Mutations in a minibinder against an L,D-transpeptidase

The target is an L,D-transpeptidase from Pseudomonadota.

Target sequence: MSGKRVNSIKIKLSEQCLSLFDEDNKLLHQYPVSTSKYGAGNENGSKKTPLGLHRIKDKLGGAMPVNEVFIGRVPHGDLNECKARNVDLPDDVIMSRIMWLEGMEPGRNKGGYVDTYQRYIYIHGTNHEESIGTASSIGCIRMCNQDVVELFRLVEPGSEVLIEE

Starting binder sequence: QEFADLSLEEQLDYARRMREWYQKPLDNQGPPGDEPAEKSLQEITAIIERFLGGESLDALSEDERKQLQRAWALYDGYMR

Here is the predicted structure of the unmutated complex.
Amino acid sequence: MSGKRVNSIKIKLSEQCLSLFDEDNKLLHQYPVSTSKYGAGNENGSKKTPLGLHRIKDKLGGAMPVNEVFIGRVPHGDLNECKARNVDLPDDVIMSRIMWLEGMEPGRNKGGYVDTYQRYIYIHGTNHEESIGTASSIGCIRMCNQDVVELFRLVEPGSEVLIEE
Amino acid sequence: QEFADLSLEEQLDYARRMREWYQKPLDNQGPPGDEPAEKSLQEITAIIERFLGGESLDALSEDERKQLQRAWALYDGYMR
């Protein structure tokens, strides 16, 4: 960071890219992401990536190793330990860090049947880093594990996240 | 710092708070793979309840102690 604080985050679904901006709206960093293969949508259960203004509400996993596996919000150790213990792992594993998003636009992405937080939409790491850059998730915003660790260090609860097509 | 290094009073206080935190209800439209997440939450909750019910850390298996340690590390890191 060239001495500038991250002020906002923009995710462009058409580009599969997450961009960080400072207080003067100057680009600081960009990261490839993977968002929903089903496209954009705000309805609960749609498996689509929600649009609109959000904020980071919760940050989880900062005290854990970079390769930590999460099932739900529960840490299970690194991926190799999980495999050695025959943990029942989903095909797409949540890893590393979780930044849990909350919608900021009532009726669009907050409340009722369009609630990003209640849909458990995260920015998180993955065991499928080879798929990053292609829309291949079922709702969340996935990142390479080292990228998500870097992002986690740069942002705070309350950081704004705008998700656009 | 490890959970086992805390005083018993601190361990019990954390365990009560973790029980509440991990037991937050999931709505009907939770994340993909809800069954694995639900099972995972049940497993850690069971360990926490056994500890609060009077089992010592030594009475837990090594795997259970590691699970409790990881769950505590996540919770403590989140609350800081």

Every structure and outcome described here comes from computation, and none has been measured.

1. The first mutation is Pro36Leu, in helix 2 of the binder, where the proline only grazes the target's Ile71. With Pro36Leu in place, the target is predicted to be engaged better than by the starting design, and the variant becomes the reference, the design on which further mutations are made. Leu36 rests against the target's Asp88 and Pro90, and the backbone of binder residues 28 to 30 gains hydrogen bonds to the target's Arg73 and Tyr120, although some packing is lost elsewhere. The longer nonpolar side chain probably helps by reaching a target loop that proline cannot.

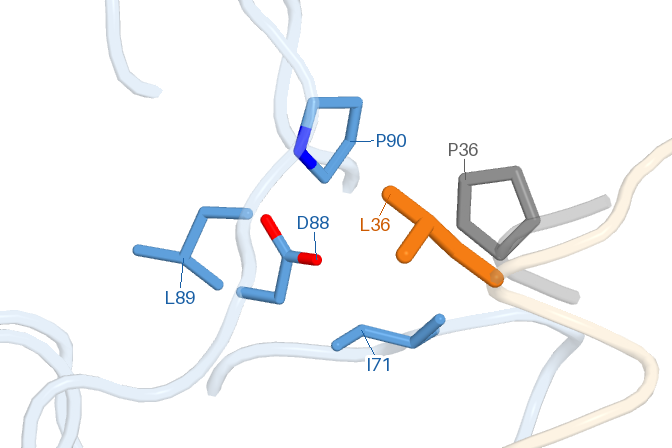
Pro36Leu, with the old side chain in gray, the new one in orange, and the target's Ile71, Asp88, Leu89 and Pro90 in blue. In every panel, a dashed line is a polar contact in that particular model; the text follows the consensus of the predictions, so the two can differ.

2. Gln29His alters a binder loop residue whose backbone hydrogen-bonds to the target's Arg73. The change leaves predicted affinity about the same and is not kept. His29 lies against the target's Asn44 and the binder's Leu26 meets the target's Tyr120, but binder residues 28 and 29 lose their backbone bonds to Arg73. The gains and losses may cancel.

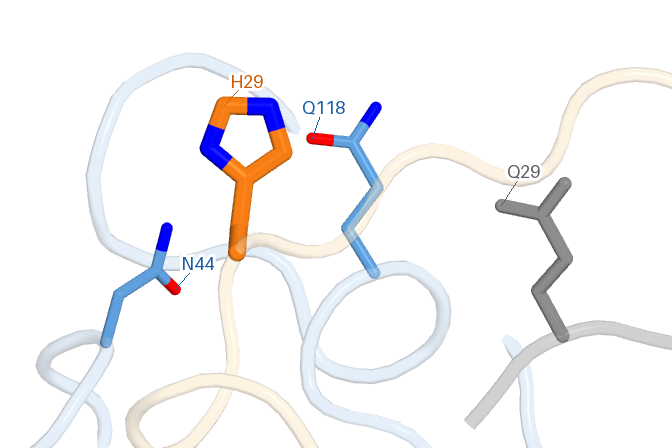
Gln29His near the target's Asn44 and Gln118, with the old binder laid onto the new pose.

3. Ala71Met lengthens a side chain in binder helix 3 that makes only light contact with the target's Pro75. Modelled binding holds steady, and the reference stands. Methionine packs against Pro75 and the binder's Leu41 against the target's Val74, while the binder's Gly30 loses its backbone bond to the target's Tyr120. Extra nonpolar contact here seems to bring little net benefit.

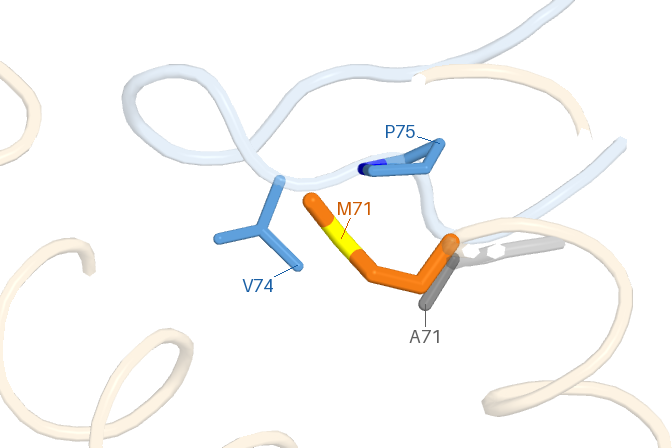
Ala71Met beside the target's Val74 and Pro75.

4. Arg70Gly removes a helix 3 side chain that lies across the target's Met64, Pro75, His76 and Gly77, close to the like charge of its Arg85. For this variant, predicted affinity falls relative to the reference, so arginine stays. Glycine merely brushes Met64 and Pro75, and the binder loop loses backbone bonds to the target's Arg73 while gaining one to its Tyr120. Arginine's broad packing appears to outweigh any repulsion, and glycine may also loosen the helix.

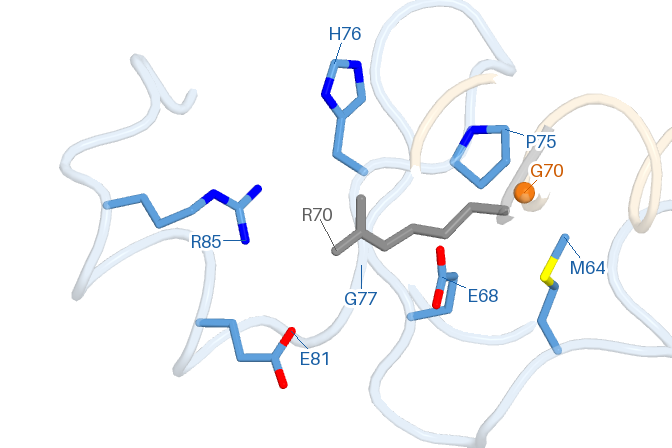
Arg70Gly among the target's Met64, Pro75, His76, Gly77, Glu81 and Arg85.

5. The binder is changed by Pro31Leu, Ser40Ile, Arg70Trp and Tyr78Leu together. In the reference, Pro31 in the loop touches the target's Tyr120, and Ser40 in helix 2 sits against the target's Ile71 and hydrogen-bonds to its His76. In helix 3, Arg70 covers the patch just described, while Tyr78 bonds to the target's Asp58 and leans on its Leu60. What follows is a severe impairment of predicted binding, and the set is dropped. The variant cannot be placed reliably on the target, so its contacts are unknown. Removing two hydrogen-bonding hydroxyls and reshaping position 70 could each contribute, but no single mutation can be blamed.

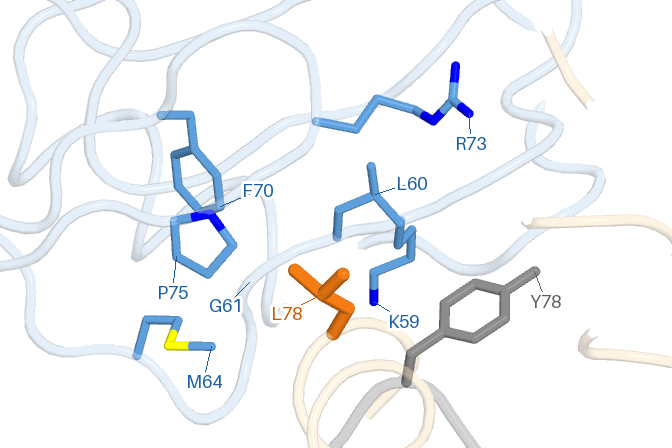
Tyr78Leu, with target residues including Lys59, Leu60, Met64 and Phe70.

6. Asp27Ser shortens a helix 1 residue that hydrogen-bonds to the target's Tyr117 and, through its backbone, to the target's Arg73. In terms of computed binding, it is neither a gain nor a loss, and aspartate is retained. Serine preserves the backbone bond but not the one to Tyr117, and the bond from the binder's Gly30 to the target's Tyr120 also lapses. The Tyr117 bond thus seems dispensable, as polar contacts often are when water can replace them.

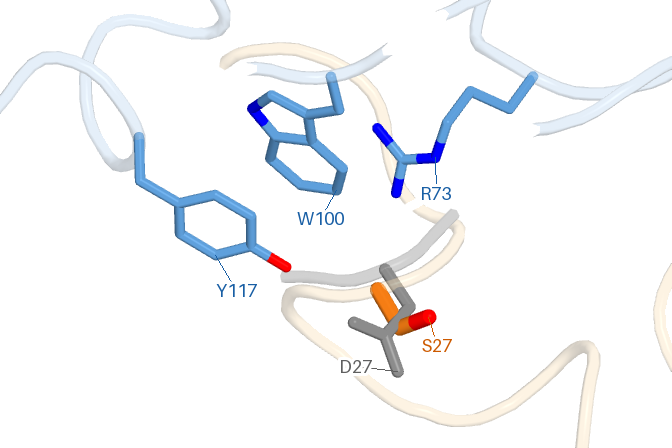
Ser replacing Asp at binder position 27 (Asp27Ser), beside the target's Arg73, Trp100 and Tyr117.

7. Leu26Met replaces a helix 1 leucine in glancing contact with the target's Arg73, Trp100, Tyr117 and Tyr120. With methionine in place, the target is expected to be engaged about as well as by the reference, which is unchanged. Met26 settles against Arg73 and Tyr120, but binder residues 28 to 30 give up their backbone bonds to those same residues. Packing appears to substitute for hydrogen bonding without adding to it.

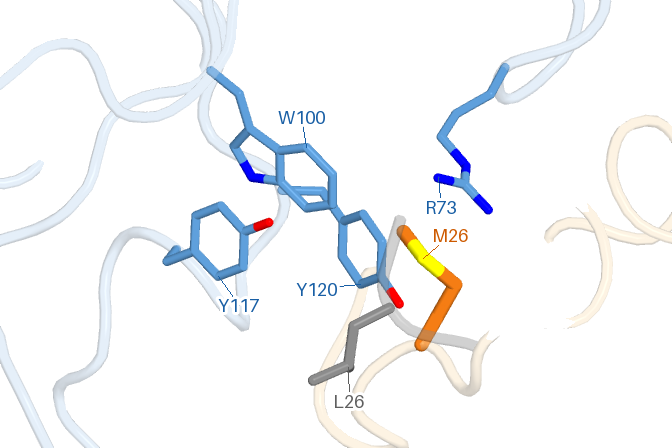
Leu26Met among the target's Arg73, Trp100, Tyr117 and Tyr120.

8. Pro25Gln exchanges a helix 1 proline that scarcely reaches the target's Arg73 and Tyr120. This change increases the binder's predicted affinity, and the variant becomes the reference. Gln25 hydrogen-bonds to Arg73, although the binder's Gln29 loses its backbone bond there. The binder's Asn28 now bonds to and packs against Tyr120, and its Leu41 meets the target's Gly72. A flexible amide is well suited to accepting a hydrogen bond from arginine, which may explain the gain along with these neighboring adjustments.

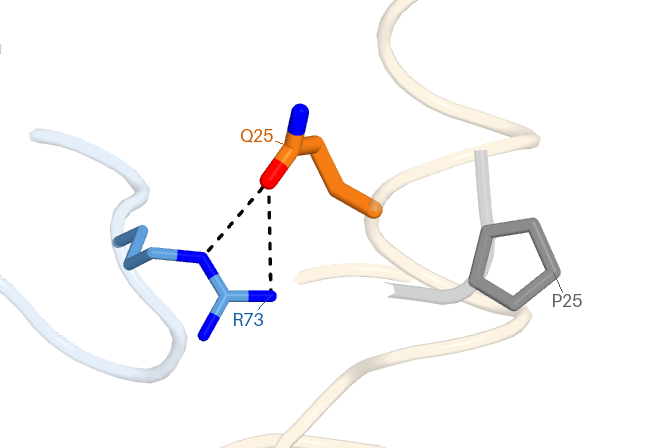
Pro25Gln and the target's Arg73, with the old binder laid onto the new pose.

9. Asp63Glu adds a methylene to a helix 3 residue at the limit of contact with the target's Arg85. Predicted binding stays level, and the mutation is not carried forward. Glutamate does reach Arg85, lying against it and forming a salt bridge. The attraction is perhaps offset by the cost of ordering two flexible side chains and stripping water from their charges.

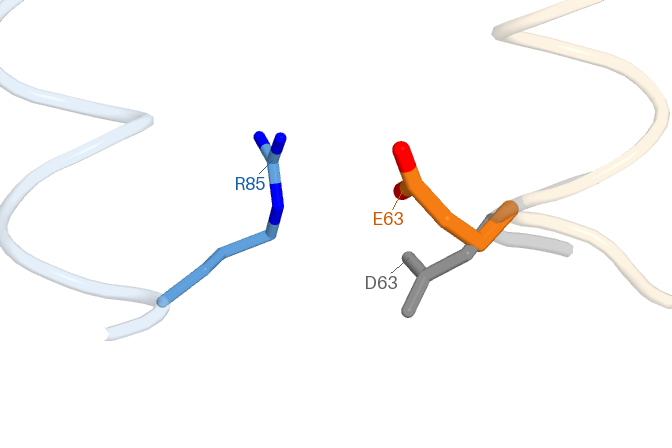
Asp63Glu beside the target's Arg85.

10. This round combines Ile44Val, Gln67Glu, Arg70Tyr and Gly77Met. Ile44, in binder helix 2, rests on the target's Val74, while Gln67 and Gly77, in helix 3, skim the target's His76 and Ala63 respectively. The binder's Arg70 retains its packing and in this reference also forms a salt bridge with the target's Glu81. For the combined variant, predicted affinity falls steeply, and the reference stands. No dependable bound arrangement emerges. Losing arginine is a plausible cause, given round 4, but the effects of the four mutations cannot be separated here.

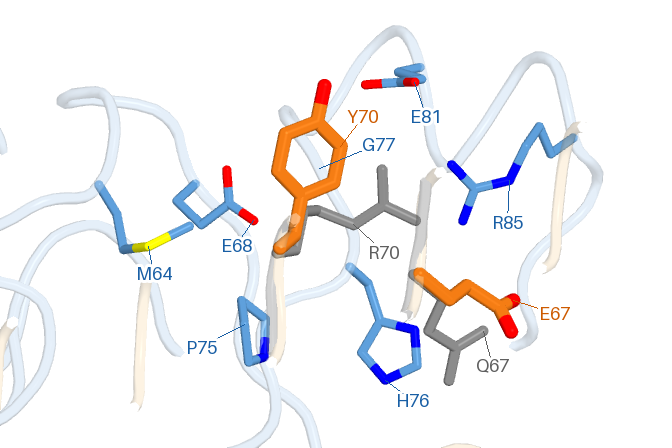
Arg70Tyr and Gln67Glu, laid onto the earlier design's pose, near the target's Met64, Pro75, His76, Glu81 and Arg85.

11. The binder is changed by Gln29His, Gly30Val, Leu74Gln and Gly77Asp. In its loop, Gln29 lightly touches the target's Gly72 and Arg73, and the Gly30 backbone bonds to the target's Tyr120. In helix 3, Leu74 sits among the target's Leu60, Met64, Phe70 and Pro75, and Gly77 grazes the target's Ala63. The result is an enhancement of modelled binding, and all four mutations enter the reference. Gln74 keeps the Pro75 contact and hydrogen-bonds to the backbone of Arg73. Asp77 bonds to the backbone of the target's Gly62 and packs against that residue and Ala63. His29 meets the target's Trp100 and bonds through its own backbone to Arg73, whereas Val30 hardly touches Tyr120 and the binder's Asn28 loses its hold on Arg73 and Tyr120. Pairing polar side chains with the target's backbone may account for the gain. Gln29His alone is neutral on an earlier reference, but no mutation is isolated on this one, so the credit belongs to the set.

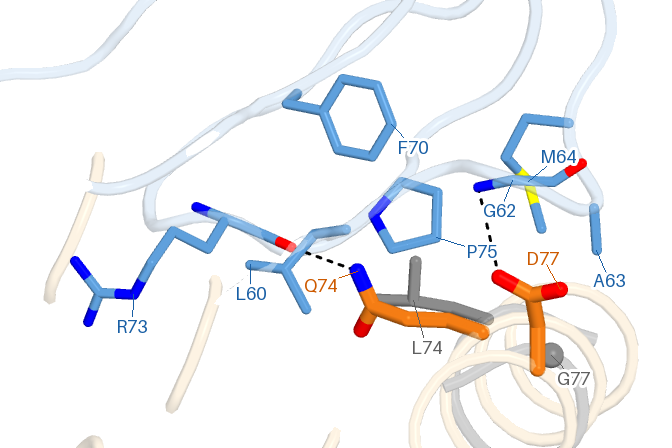
Leu74Gln and Gly77Asp with the target's Leu60, Gly62, Ala63, Met64, Phe70, Arg73 and Pro75.

12. Gln67Glu, now on its own, puts a charge on a helix 3 residue at the fringe of the target's Val74, Pro75 and His76. In terms of predicted binding, it is neither an advance nor a setback, and glutamine stays. Glu67 makes no persistent contact with the target, which suggests that this position contributes little.

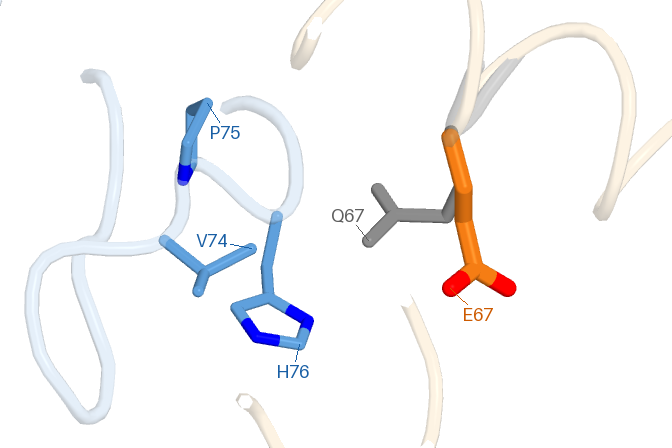
Gln67Glu near the target's Val74, Pro75 and His76.

13. Ile44Val trims one carbon from the helix 2 side chain that rests on the target's Val74. With valine in place, the target is predicted to be engaged about as well as by the reference, which keeps isoleucine. Val44 still reaches Val74, and the binder's Arg70 gains a bond to the backbone of the target's Pro75. Either branched side chain seems sufficient. Together with round 12, this points toward Arg70Tyr or Gly77Met as the source of the loss in round 10, although the reference has since changed.

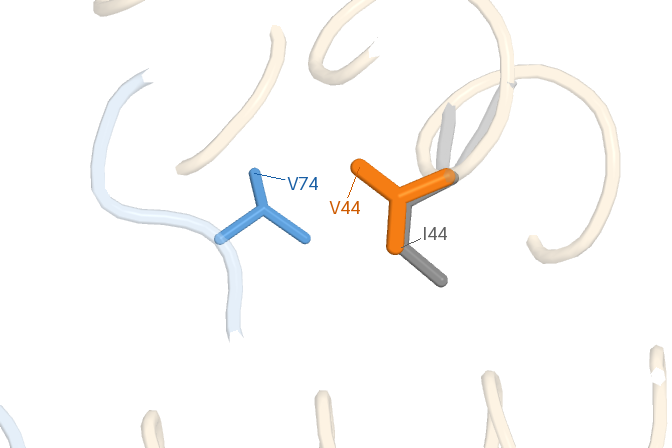
Ile44Val against the target's Val74.

14. Val30Thr swaps a methyl for a hydroxyl on a binder loop residue in faint contact with the target's Tyr120. The change does not appreciably alter computed affinity and is not adopted. Thr30 regains the backbone bond to Tyr120 seen earlier with glycine. That bond also disappears without a net penalty in rounds 3, 6 and 7, so it is probably a minor contributor.

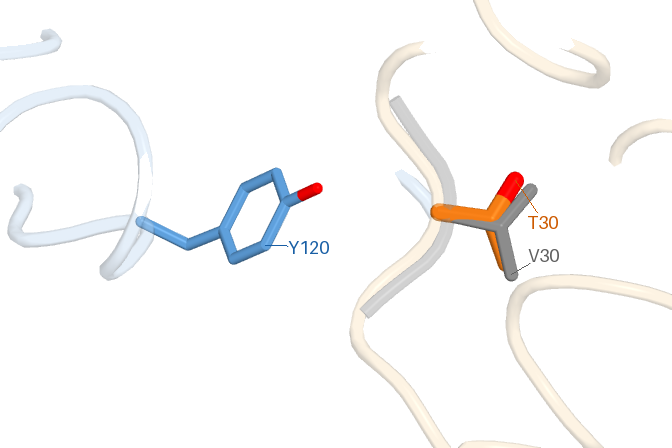
Val30Thr beside the target's Tyr120.

15. Ser40Asn enlarges a helix 2 residue that nestles against the target's Ile71 and hydrogen-bonds both to that residue's backbone and to the target's His76. Predicted binding deteriorates versus the reference, and serine is retained. Asn40 keeps both bonds and adds contact with the target's Val74, so its own contacts do not explain the loss. Elsewhere, the binder's Ile44 leaves Val74 and its Leu36 trades the target's Asp88 for Ile71, although its Arg70 gains a salt bridge with the target's Glu68. The bulkier side chain may disturb the seating of helix 2.

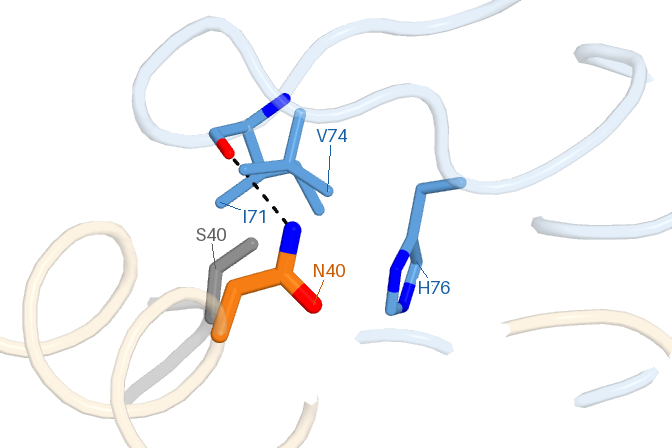
Ser40Asn with the target's Ile71, Val74 and His76.

The best design is the reference established in round 11, which is predicted to bind far better than the starting design and has a confidently modelled interface. It carries Pro25Gln, Gln29His, Gly30Val, Pro36Leu, Leu74Gln and Gly77Asp.

Final binder sequence: QEFADLSLEEQLDYARRMREWYQKQLDNHVPPGDELAEKSLQEITAIIERFLGGESLDALSEDERKQLQRAWAQYDDYMR

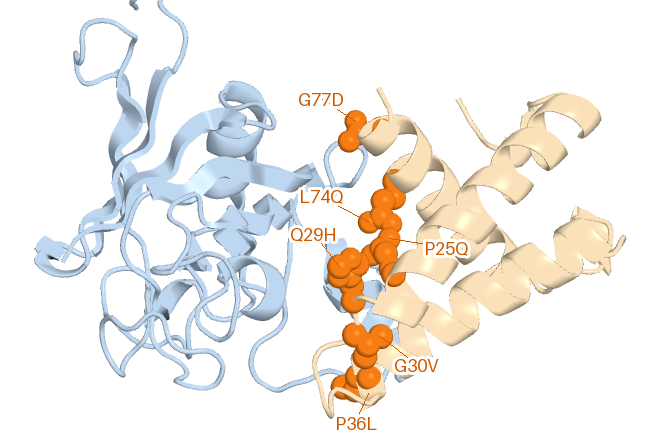
The whole final complex, with the target in pale blue, the binder in pale orange, and the side chains that differ from the start as orange spheres.

The predictions favor a binder that surrounds the target's stretch from Ile71 to Gly77 with both packing and hydrogen bonds. Binder residues Tyr22, Leu41 and Ile44 supply nonpolar cover for the target's Val74, with valine also tolerated at 44. At binder position 40, a small hydroxyl side chain is preferred to a larger amide. At binder position 70, arginine lies along the target's Pro75 to Gly77 and pairs with its Glu81.

Around this center, the favored binder residues are leucine at 36, reaching the target's Asp88 and Pro90, and glutamine at 25, bonding to its Arg73. Gln74 and Asp77, which bond to the target's backbone, are favored as a set with His29 and Val30. The binder's aromatic Trp21 and Tyr78 cover the target's Leu60, and Tyr78 also bonds to its Asp58, though neither is tested alone.

The predictions argue against enlarging the binder's Ser40 or replacing its Arg70, since every variant that does either fares worse, whether the mutation comes alone or with others. They give little reward for an added salt bridge at binder position 63, more packing at 26 or 71, or a restored backbone bond at 30.